A methionine in a loop was the most distinctive residue of this site, a flexible, greasy side chain set among several aspartates. It belonged to a Knr4/Smi1-like domain-containing protein from Caulobacter, the target of a 68-residue minibinder. All structures and binding effects here were computed, not observed.

Target sequence: MSEFDDLMSAKGNGSPIDQLTTGPVIGIDEYKPGKEIIPQSYVDFITNIGHGTIGDDALKLYDGLVDPREIFDFEPEWSNHVALFGDNMSGVLFGFDTRTGSVVEIDAYGALKAARPSNFPDFIRTALSQLSTL

Starting binder: MTEKEKRHYEKISKTIKAMARDRGLDPDEVIEEARPYLIGYARSSSREDPIKLRKNMNEVFKEMKARQ

In silico complex, binder last:
């Protein structure tokens, strides 16, 4: 896994990722390969580095994917092409647009926007960079 | 609960209280109804916990609104 080789090397050595729990991505089988894009970098991250809380308040990564139709009272127009993977513990949900594999944010009111950065490797590294703030 | 879990509990509780206020509901009553799900969410990264929390909050909102 070339995307995260440096993180893998650091795990177990006092790294912010030491407490993450590795495992399969639960719910991945509900997404059709070649039609619904779940980034391989995300699958690799959960499998080899893990899920759990990154930083004090930056991100909770679930042990798998959540269908937004299970958590919203109405079906927002975007709900058919989003797979949720985490949240910020303050009402913002994070997911993948399954048409592109891009990271999106959904606020507490159900409004969707692109994340910055929108590719998962850069998204997760931004979350990790917030662990050493003075 | 650990200090980290207490922080996570307080963060999500603040969000749920804001949602209650936006709906004209008593935030303290909403929190009391939600407490087991807030605790579960604060202690776990299972995908099941955000589902349980949100589904139960939607039911609580509906039931409390109907009582007004």
């Amino acid at each position: 896994m070339s995307e995260f080789d440096d993180l893998m090397s650091a795990k177990g050595n006092g790294s912010p990722i030491d407490q993450l729990t590795t495992g399969p991505v639960i719910g991945i089988d509900e997404y059709k390969p070649g039609k619904e894009i779940i980034p391989q970098s995300y699958v690799d991250f959960i499998t080899n580095i893990g899920h759990g809380t990154i930083g004090d308040d930056a991100l909770k990564l679930y042990d798998g994917l959540v269908d937004p139709r299970e958590i919203f009272d109405f079906e927002p127009e975007w709900s058919n092409h989003v797979a949720l993977f985490g949240d910020n513990m303050s009402g913002v949900l994070f997911g993948f647009d399954t048409r592109t594999g891009s990271v999106v944010e959904i606020d507490a009111y159900g409004a969707l926007k692109a994340a910055r950065p929108s590719n998962f490797p850069d998204f997760i590294r931004t979350a990790l960079s917030q662990l050493s703030t003075l | 609960m650990t200090e980290k879990e207490k922080r996570h509990y307080e963060k999500i509780s603040k969000t749920i209280k804001a949602m209650a206020r936006d709906r004209g509901l008593d935030p303290d009553e909403v929190i009391e109804e939600a407490r087991p799900y807030l605790i579960g969410y604060a202690r776990s990264s299972s995908r099941e916990d955000p589902i349980k929390l949100r589904k139960n909050m939607n039911e609580v909102f509906k039931e409390m609104k109907a009582r007004q």

The binder began with three helices. Helix 1 ran past the target's D57 and the methionine, M89. Helix 2 and the following loop met target K60 and D63, while helix 3 lay along target Y62, V66 and I71. Each round changed the best design so far and was compared with it.

## Round 1: S45T and R47I

The binder with S45T and R47I was predicted to be a far weaker hit than the starting design. In the binder's loop, S45 had hydrogen-bonded to target H51 and D63. R47, in helix 3, had rested against target I26 and V66 and bonded to the backbone of L65. The variant could not be placed reliably on the target, so its contacts were unknown. Branching near the backbone may have crowded this region, but neither change could be singled out, and both were dropped.

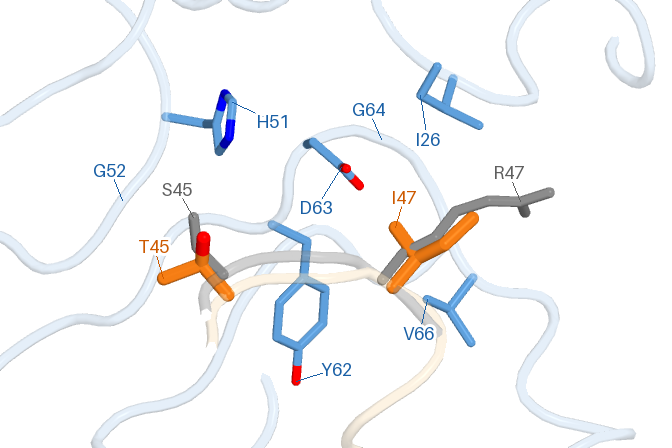
R47I and S45T near target I26, H51, D63 and V66, with old side chains gray, new ones orange and target residues blue. Throughout, dashed lines are the polar contacts of just the one model drawn; some don't hold up in repeat predictions, and the text doesn't count them.

## Round 2: E33K and R54F

Taken together, E33K and R54F appeared to favor binding in the model. Position 33, in helix 2, made no lasting contact with either side chain. In helix 3, F54 lay against target I71, as the arginine had. A nonpolar ring plausibly suited isoleucine better, although E33K also made the binder more positive opposite an acidic site. Both changes were carried forward.

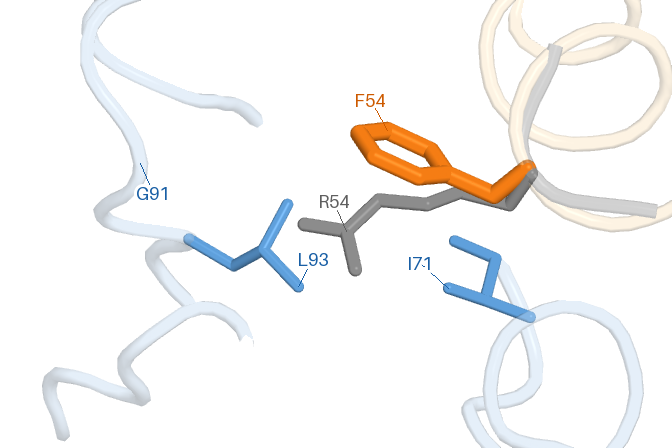
R54F beside target I71, G91 and L93.

## Round 3: Y41Q and K62R

On this prediction, Y41Q with K62R would make binding much weaker. The binder's Y41, in helix 2, had nestled against target K60, D87 and M89. Glutamine kept the hydrogen bonds to K60 and D87 but lost that packing, while binder position 62 only grazed target D73 before and after. Losing the ring was the likelier cause, and the pair was discarded.

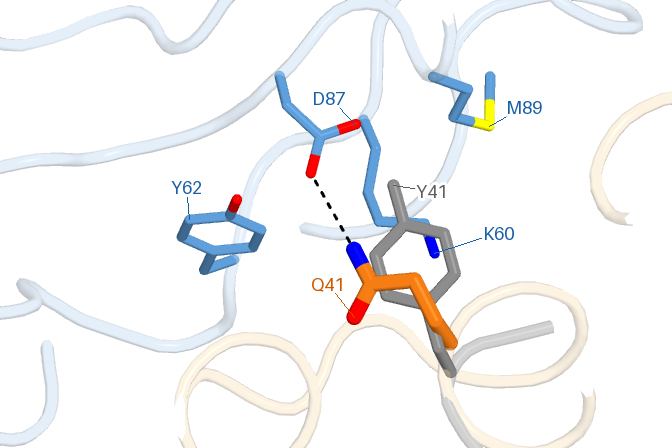
Y41Q among target K60, Y62, D87 and M89.

## Round 4: R47L and K62E

With R47L and K62E, the binder was expected to bind the target worse. Leucine still touched target I26, G64 and V66, but could not supply arginine's hydrogen bond to the L65 backbone. Further along helix 3, E62 gave up a faint contact with target D73, whose charge it now shared. Either effect could have mattered, and neither change was kept.

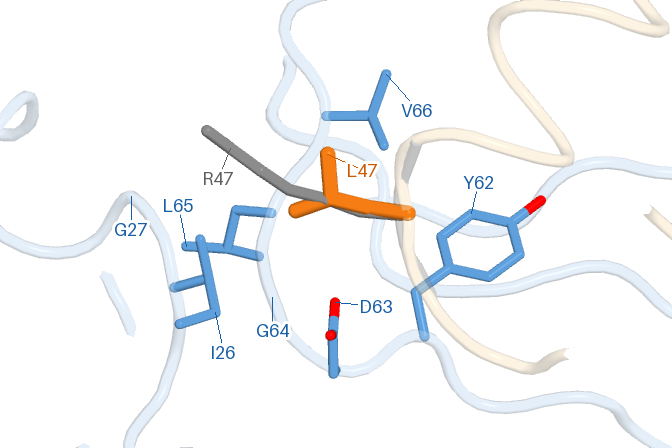
R47L beside target I26, G64, L65 and V66.

## Round 5: H8N

The binder with H8N was a comparable hit to the best design so far, as modelled. In helix 1, H8 had touched target T53, D56 and M89 and bonded to the D56 backbone. The smaller asparagine reached only M89, which suggested that the other contacts were dispensable or offset elsewhere. The round 2 design remained in place.

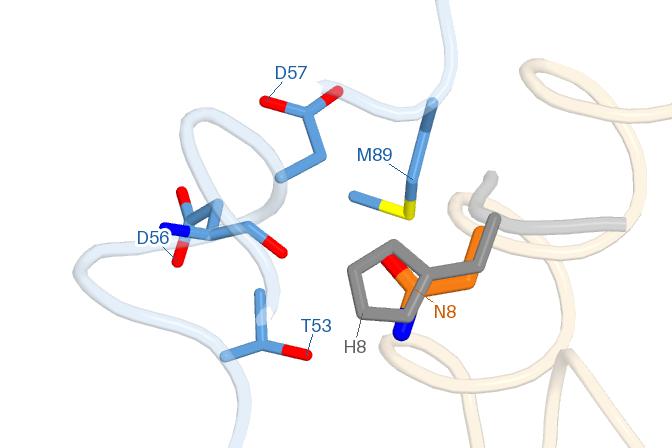
H8N near target T53, D56, D57 and M89.

## Round 6: K4I and K11R

As a pair, K4I and K11R appeared to disfavor binding in the prediction. In helix 1, I4 lost the lysine's contact with target T53 and merely brushed D56. R11 kept the contacts of K11 with target D57 and M89, adding a salt bridge to D57 and hydrogen bonds to N88 and S90. Binder T15, meanwhile, stopped leaning on target S90. The richer network did not yield a better design, and both changes were set aside.

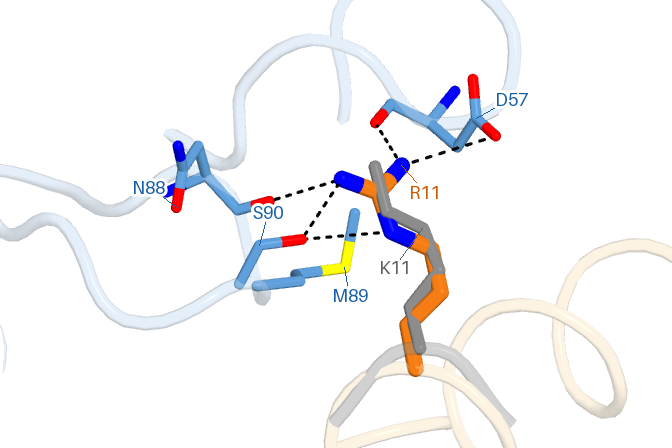
K11R beside target D57, N88, M89 and S90.

## Round 7: K11E and F54I

According to the computation, K11E with F54I would weaken binding. Binder K11 had bonded to the backbone of target D57 and lain against M89. Glutamate lost these contacts and brought a negative charge close to D57. Binder I54 still touched target I71, though with a smaller side chain than phenylalanine. Repulsion was a plausible explanation, but it was not tested separately, and neither change went forward.

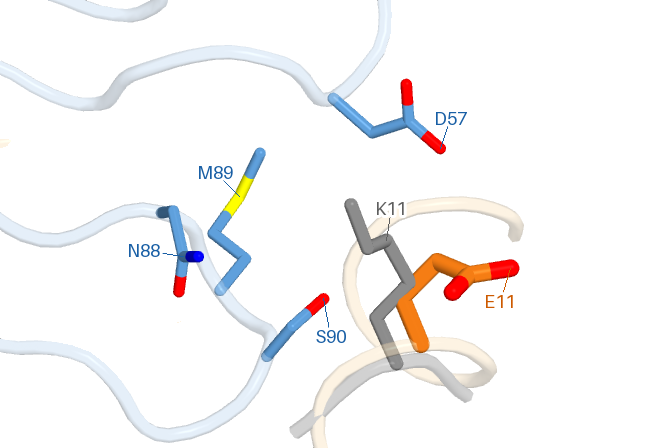
K11E near target D57, N88, M89 and S90.

## Round 8: D22E and N58Q

If D22E and N58Q were made, the binder was predicted to bind about equally well. Each lengthened a side chain by one carbon. In helix 1, E22 kept the hydrogen bond to target Y109 but no longer pressed against it. In helix 3, Q58 lost asparagine's bond to the target I71 backbone and its contact with D73, only skimming I71 and F72. Those lost contacts seemed to matter little, and the best design so far stood.

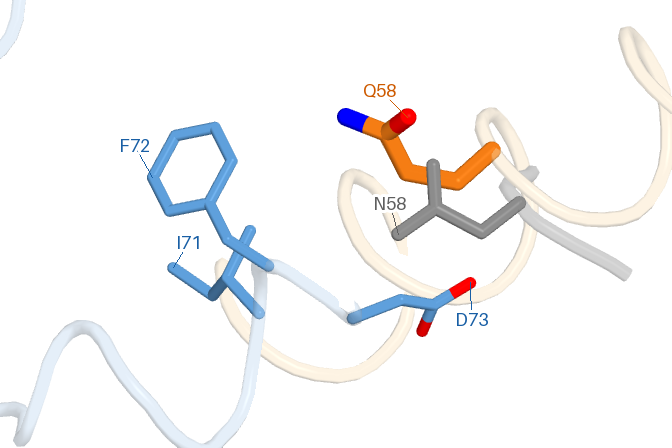
N58Q near target I71, F72 and D73.

## Round 9: D22I and S44Y

The binder with D22I and S44Y was computed to be a weaker hit. Binder I22 still touched target Y109 but could not hydrogen-bond to it, as aspartate and glutamate had. In the loop, Y44 kept serine's backbone bond to target K60, and its ring found no partner. The missing bond or the unused bulk may have been responsible, and the pair was dropped.

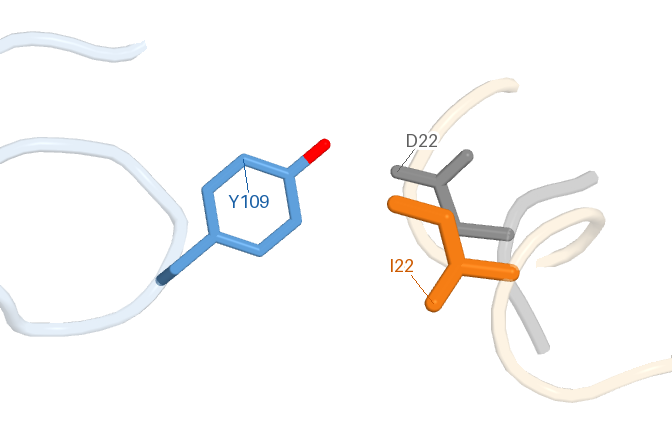
D22I beside target Y109.

## Round 10: H8N and D49A

In combination, H8N and D49A appeared to favor binding in the model. Binder N8 again touched only target M89, and position 49, in helix 3, made no persistent contact before or after. Binder R7 moved its salt bridge from target D56 to D57, and binder R47 gained one with target E30.

Since H8N alone had been neutral, the gain pointed to D49A, by itself or together with N8. Alanine might have steadied the helix or eased repulsion from the acidic site. Both changes were carried forward.

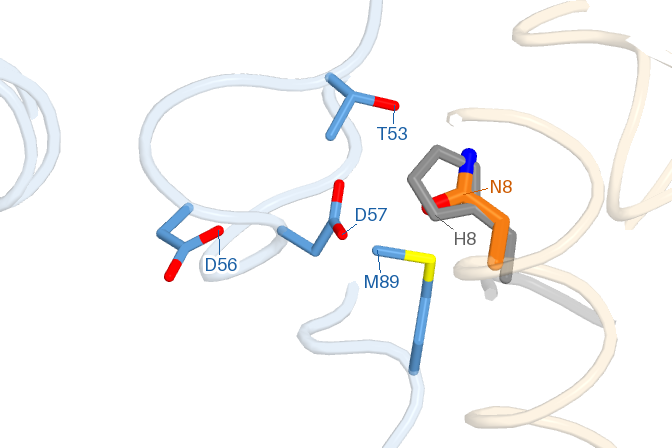
H8N beside target T53, D56, D57 and M89.

## Round 11: K11G and S44G

On this prediction, K11G with S44G would make binding far weaker. Binder G11 lost the bond to the target D57 backbone and scarcely reached M89, and the salt bridges of binder R7 and R47 disappeared. Binder G44 kept its backbone bond to target K60. Besides removing side chains, the glycines may have loosened helix 1 and the loop. Neither was retained.

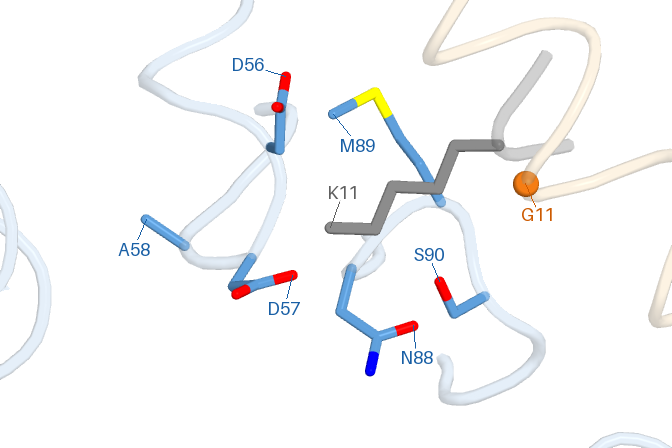
K11G near target D57, N88, M89 and S90.

## Round 12: A42D and S46E

With A42D and S46E, the binder was expected to bind much worse. In helix 2, A42 had just brushed target K60, whereas D42 pressed against target M89, and binder K11 lost its own contact with that methionine. Loop position 46 remained at the fringe of target D63. Carboxylates beside a nonpolar side chain and an aspartate were probably unfavorable, and both were rejected.

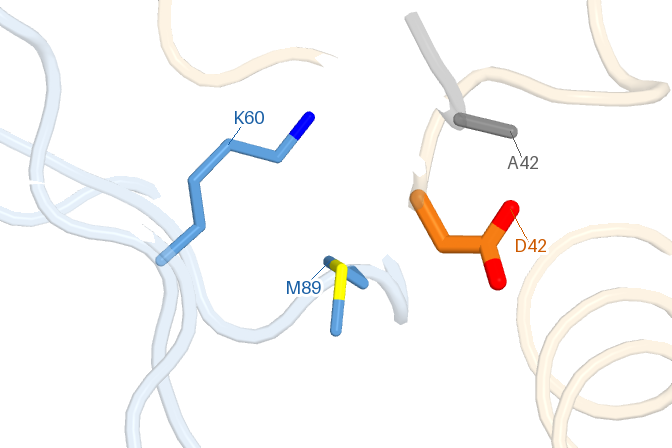
A42D beside target K60 and M89.

## Round 13: R47Q

The binder with R47Q was predicted to be a comparable hit to the best design so far. Glutamine lost the salt bridge to target E30 and the contact with V66, but still touched I26 and G64 and bonded to the L65 backbone. Charge therefore seemed optional here. The L65 bond, which leucine had lacked, may have mattered more. Arginine stayed.

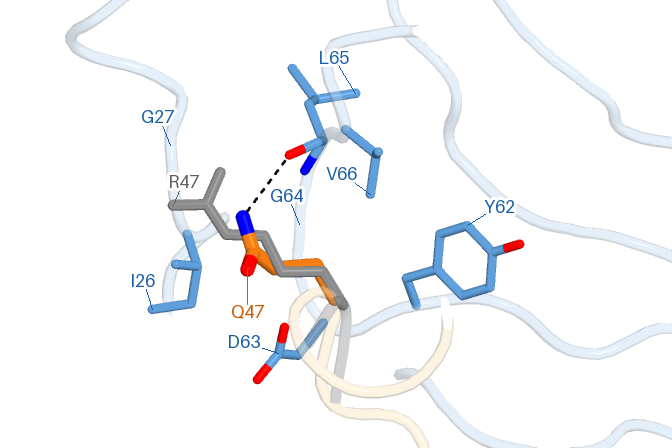
R47Q beside target I26, G64, L65 and V66.

## Round 14: R7Y and K11R

Taken together, R7Y and K11R appeared to disfavor binding in the computation. Binder Y7 replaced a salt bridge to target D57 with a hydrogen bond and packing. Binder R11 again added bonds to target N88 and S90, while binder Y41 lost its packing against target K60. Both designs containing R11 had fared worse, but each carried a second change, so arginine could not be blamed with certainty. The pair was discarded.

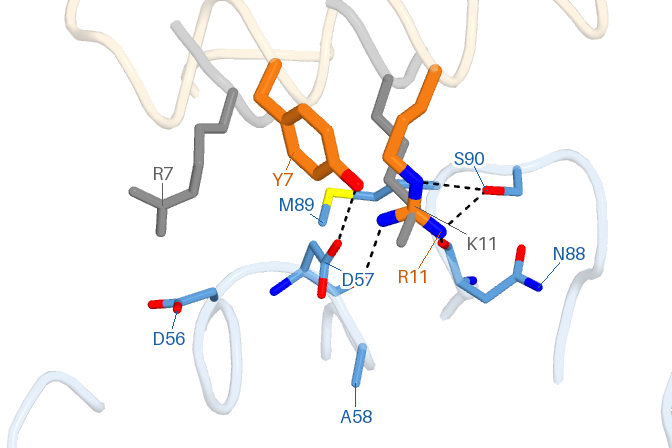
K11R and R7Y around target D56, D57, N88, M89 and S90.

## Round 15: R47G and P50R

As modelled, R47G with P50R would make binding far weaker. Binder G47 kept only its backbone bond to target D63, losing every side-chain contact. Binder R50 touched target Y62, as proline had, and added a salt bridge to D87. That bridge apparently could not offset emptying position 47 or replacing a rigid proline early in helix 3. Neither change was kept.

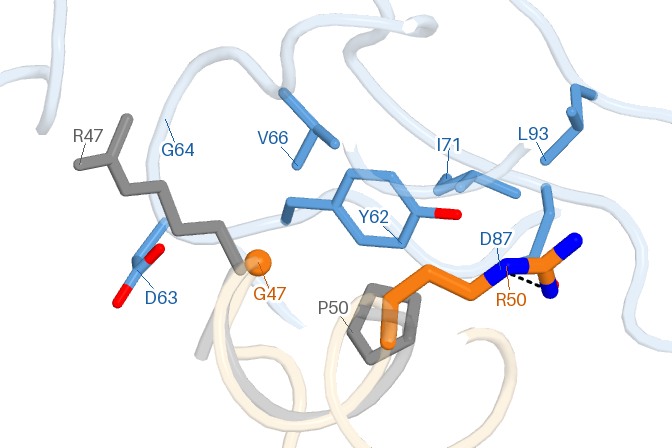
R47G and P50R near target Y62, D63, V66 and D87.

## Round 16: N58Y

If N58Y was made, the binder was predicted to bind the target better. Asparagine had bonded to the target I71 backbone and touched D73. Tyrosine instead lay against target I71 and F72 and reached the backbone of A108 with a hydrogen bond. Nearby, binder R23 gained contacts with target A108 and Y109, and binder F54 with target D87. The ring seemed to cover a nonpolar patch that glutamine had only skimmed. This change was carried forward.

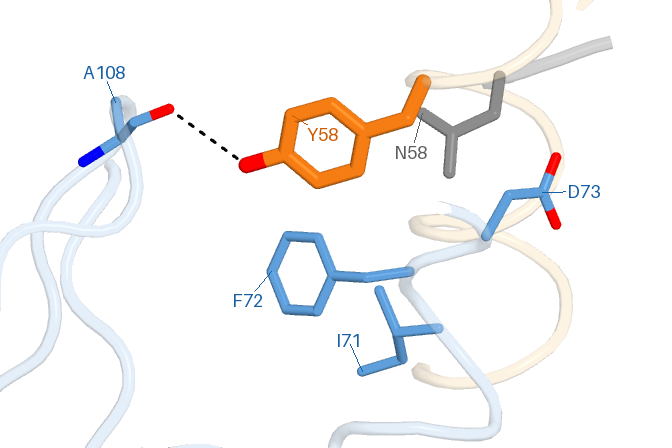
N58Y among target I71, F72, D73 and A108.

## Round 17: E3K and E10D

The binder with E3K and E10D was a comparable hit in the prediction. Neither helix 1 position held a contact with the target before or after, so added positive charge away from the interface brought no evident benefit. The changes were not adopted.

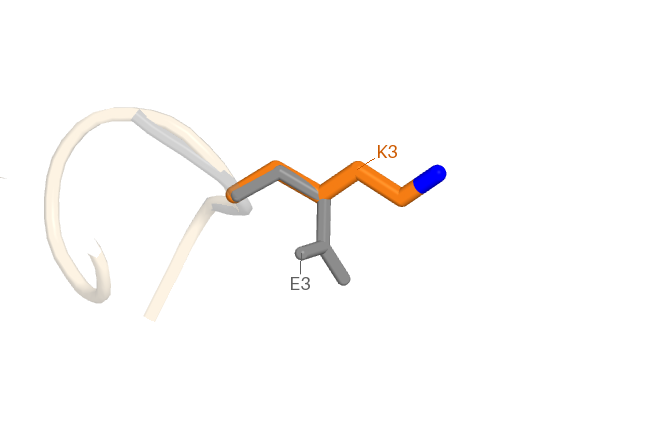
E3K, with no target residue close enough to be drawn.

## The resulting design

The best design overall came from round 16 and carried H8N, E33K, D49A, R54F and N58Y. Its predicted binding was far better than that of the start, and its interface was modelled with confidence.

Final binder: MTEKEKRNYEKISKTIKAMARDRGLDPDEVIEKARPYLIGYARSSSREAPIKLFKNMYEVFKEMKARQ

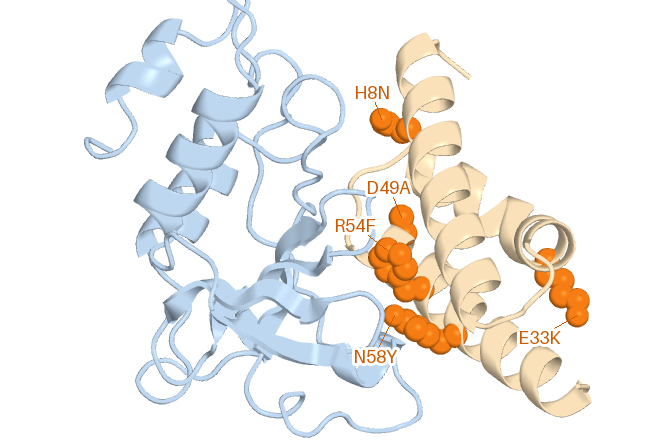
The whole final complex, with the target pale blue, the binder pale orange and the side chains that differ from the start as orange spheres.

The predictions favored aromatic side chains over the target's nonpolar patches: binder Y41 against K60, D87 and M89, binder F54 against I71 and L93, and binder Y58 against I71 and F72. Only Y58 was supported by a change made alone.

Around these rings, they favored binder R7 and K11 facing target D57, a hydrogen-bonding acid at binder position 22 for target Y109, and arginine or glutamine at binder position 47 to reach the target L65 backbone. Binder position 8 accepted histidine or asparagine, alanine seemed preferable to aspartate at 49, and the small serines of the loop were best left alone.

The predictions argued against new acids near target D57, D63 or M89, against glycine at binder positions 11 and 47, and against assuming that extra polar contacts meant tighter binding.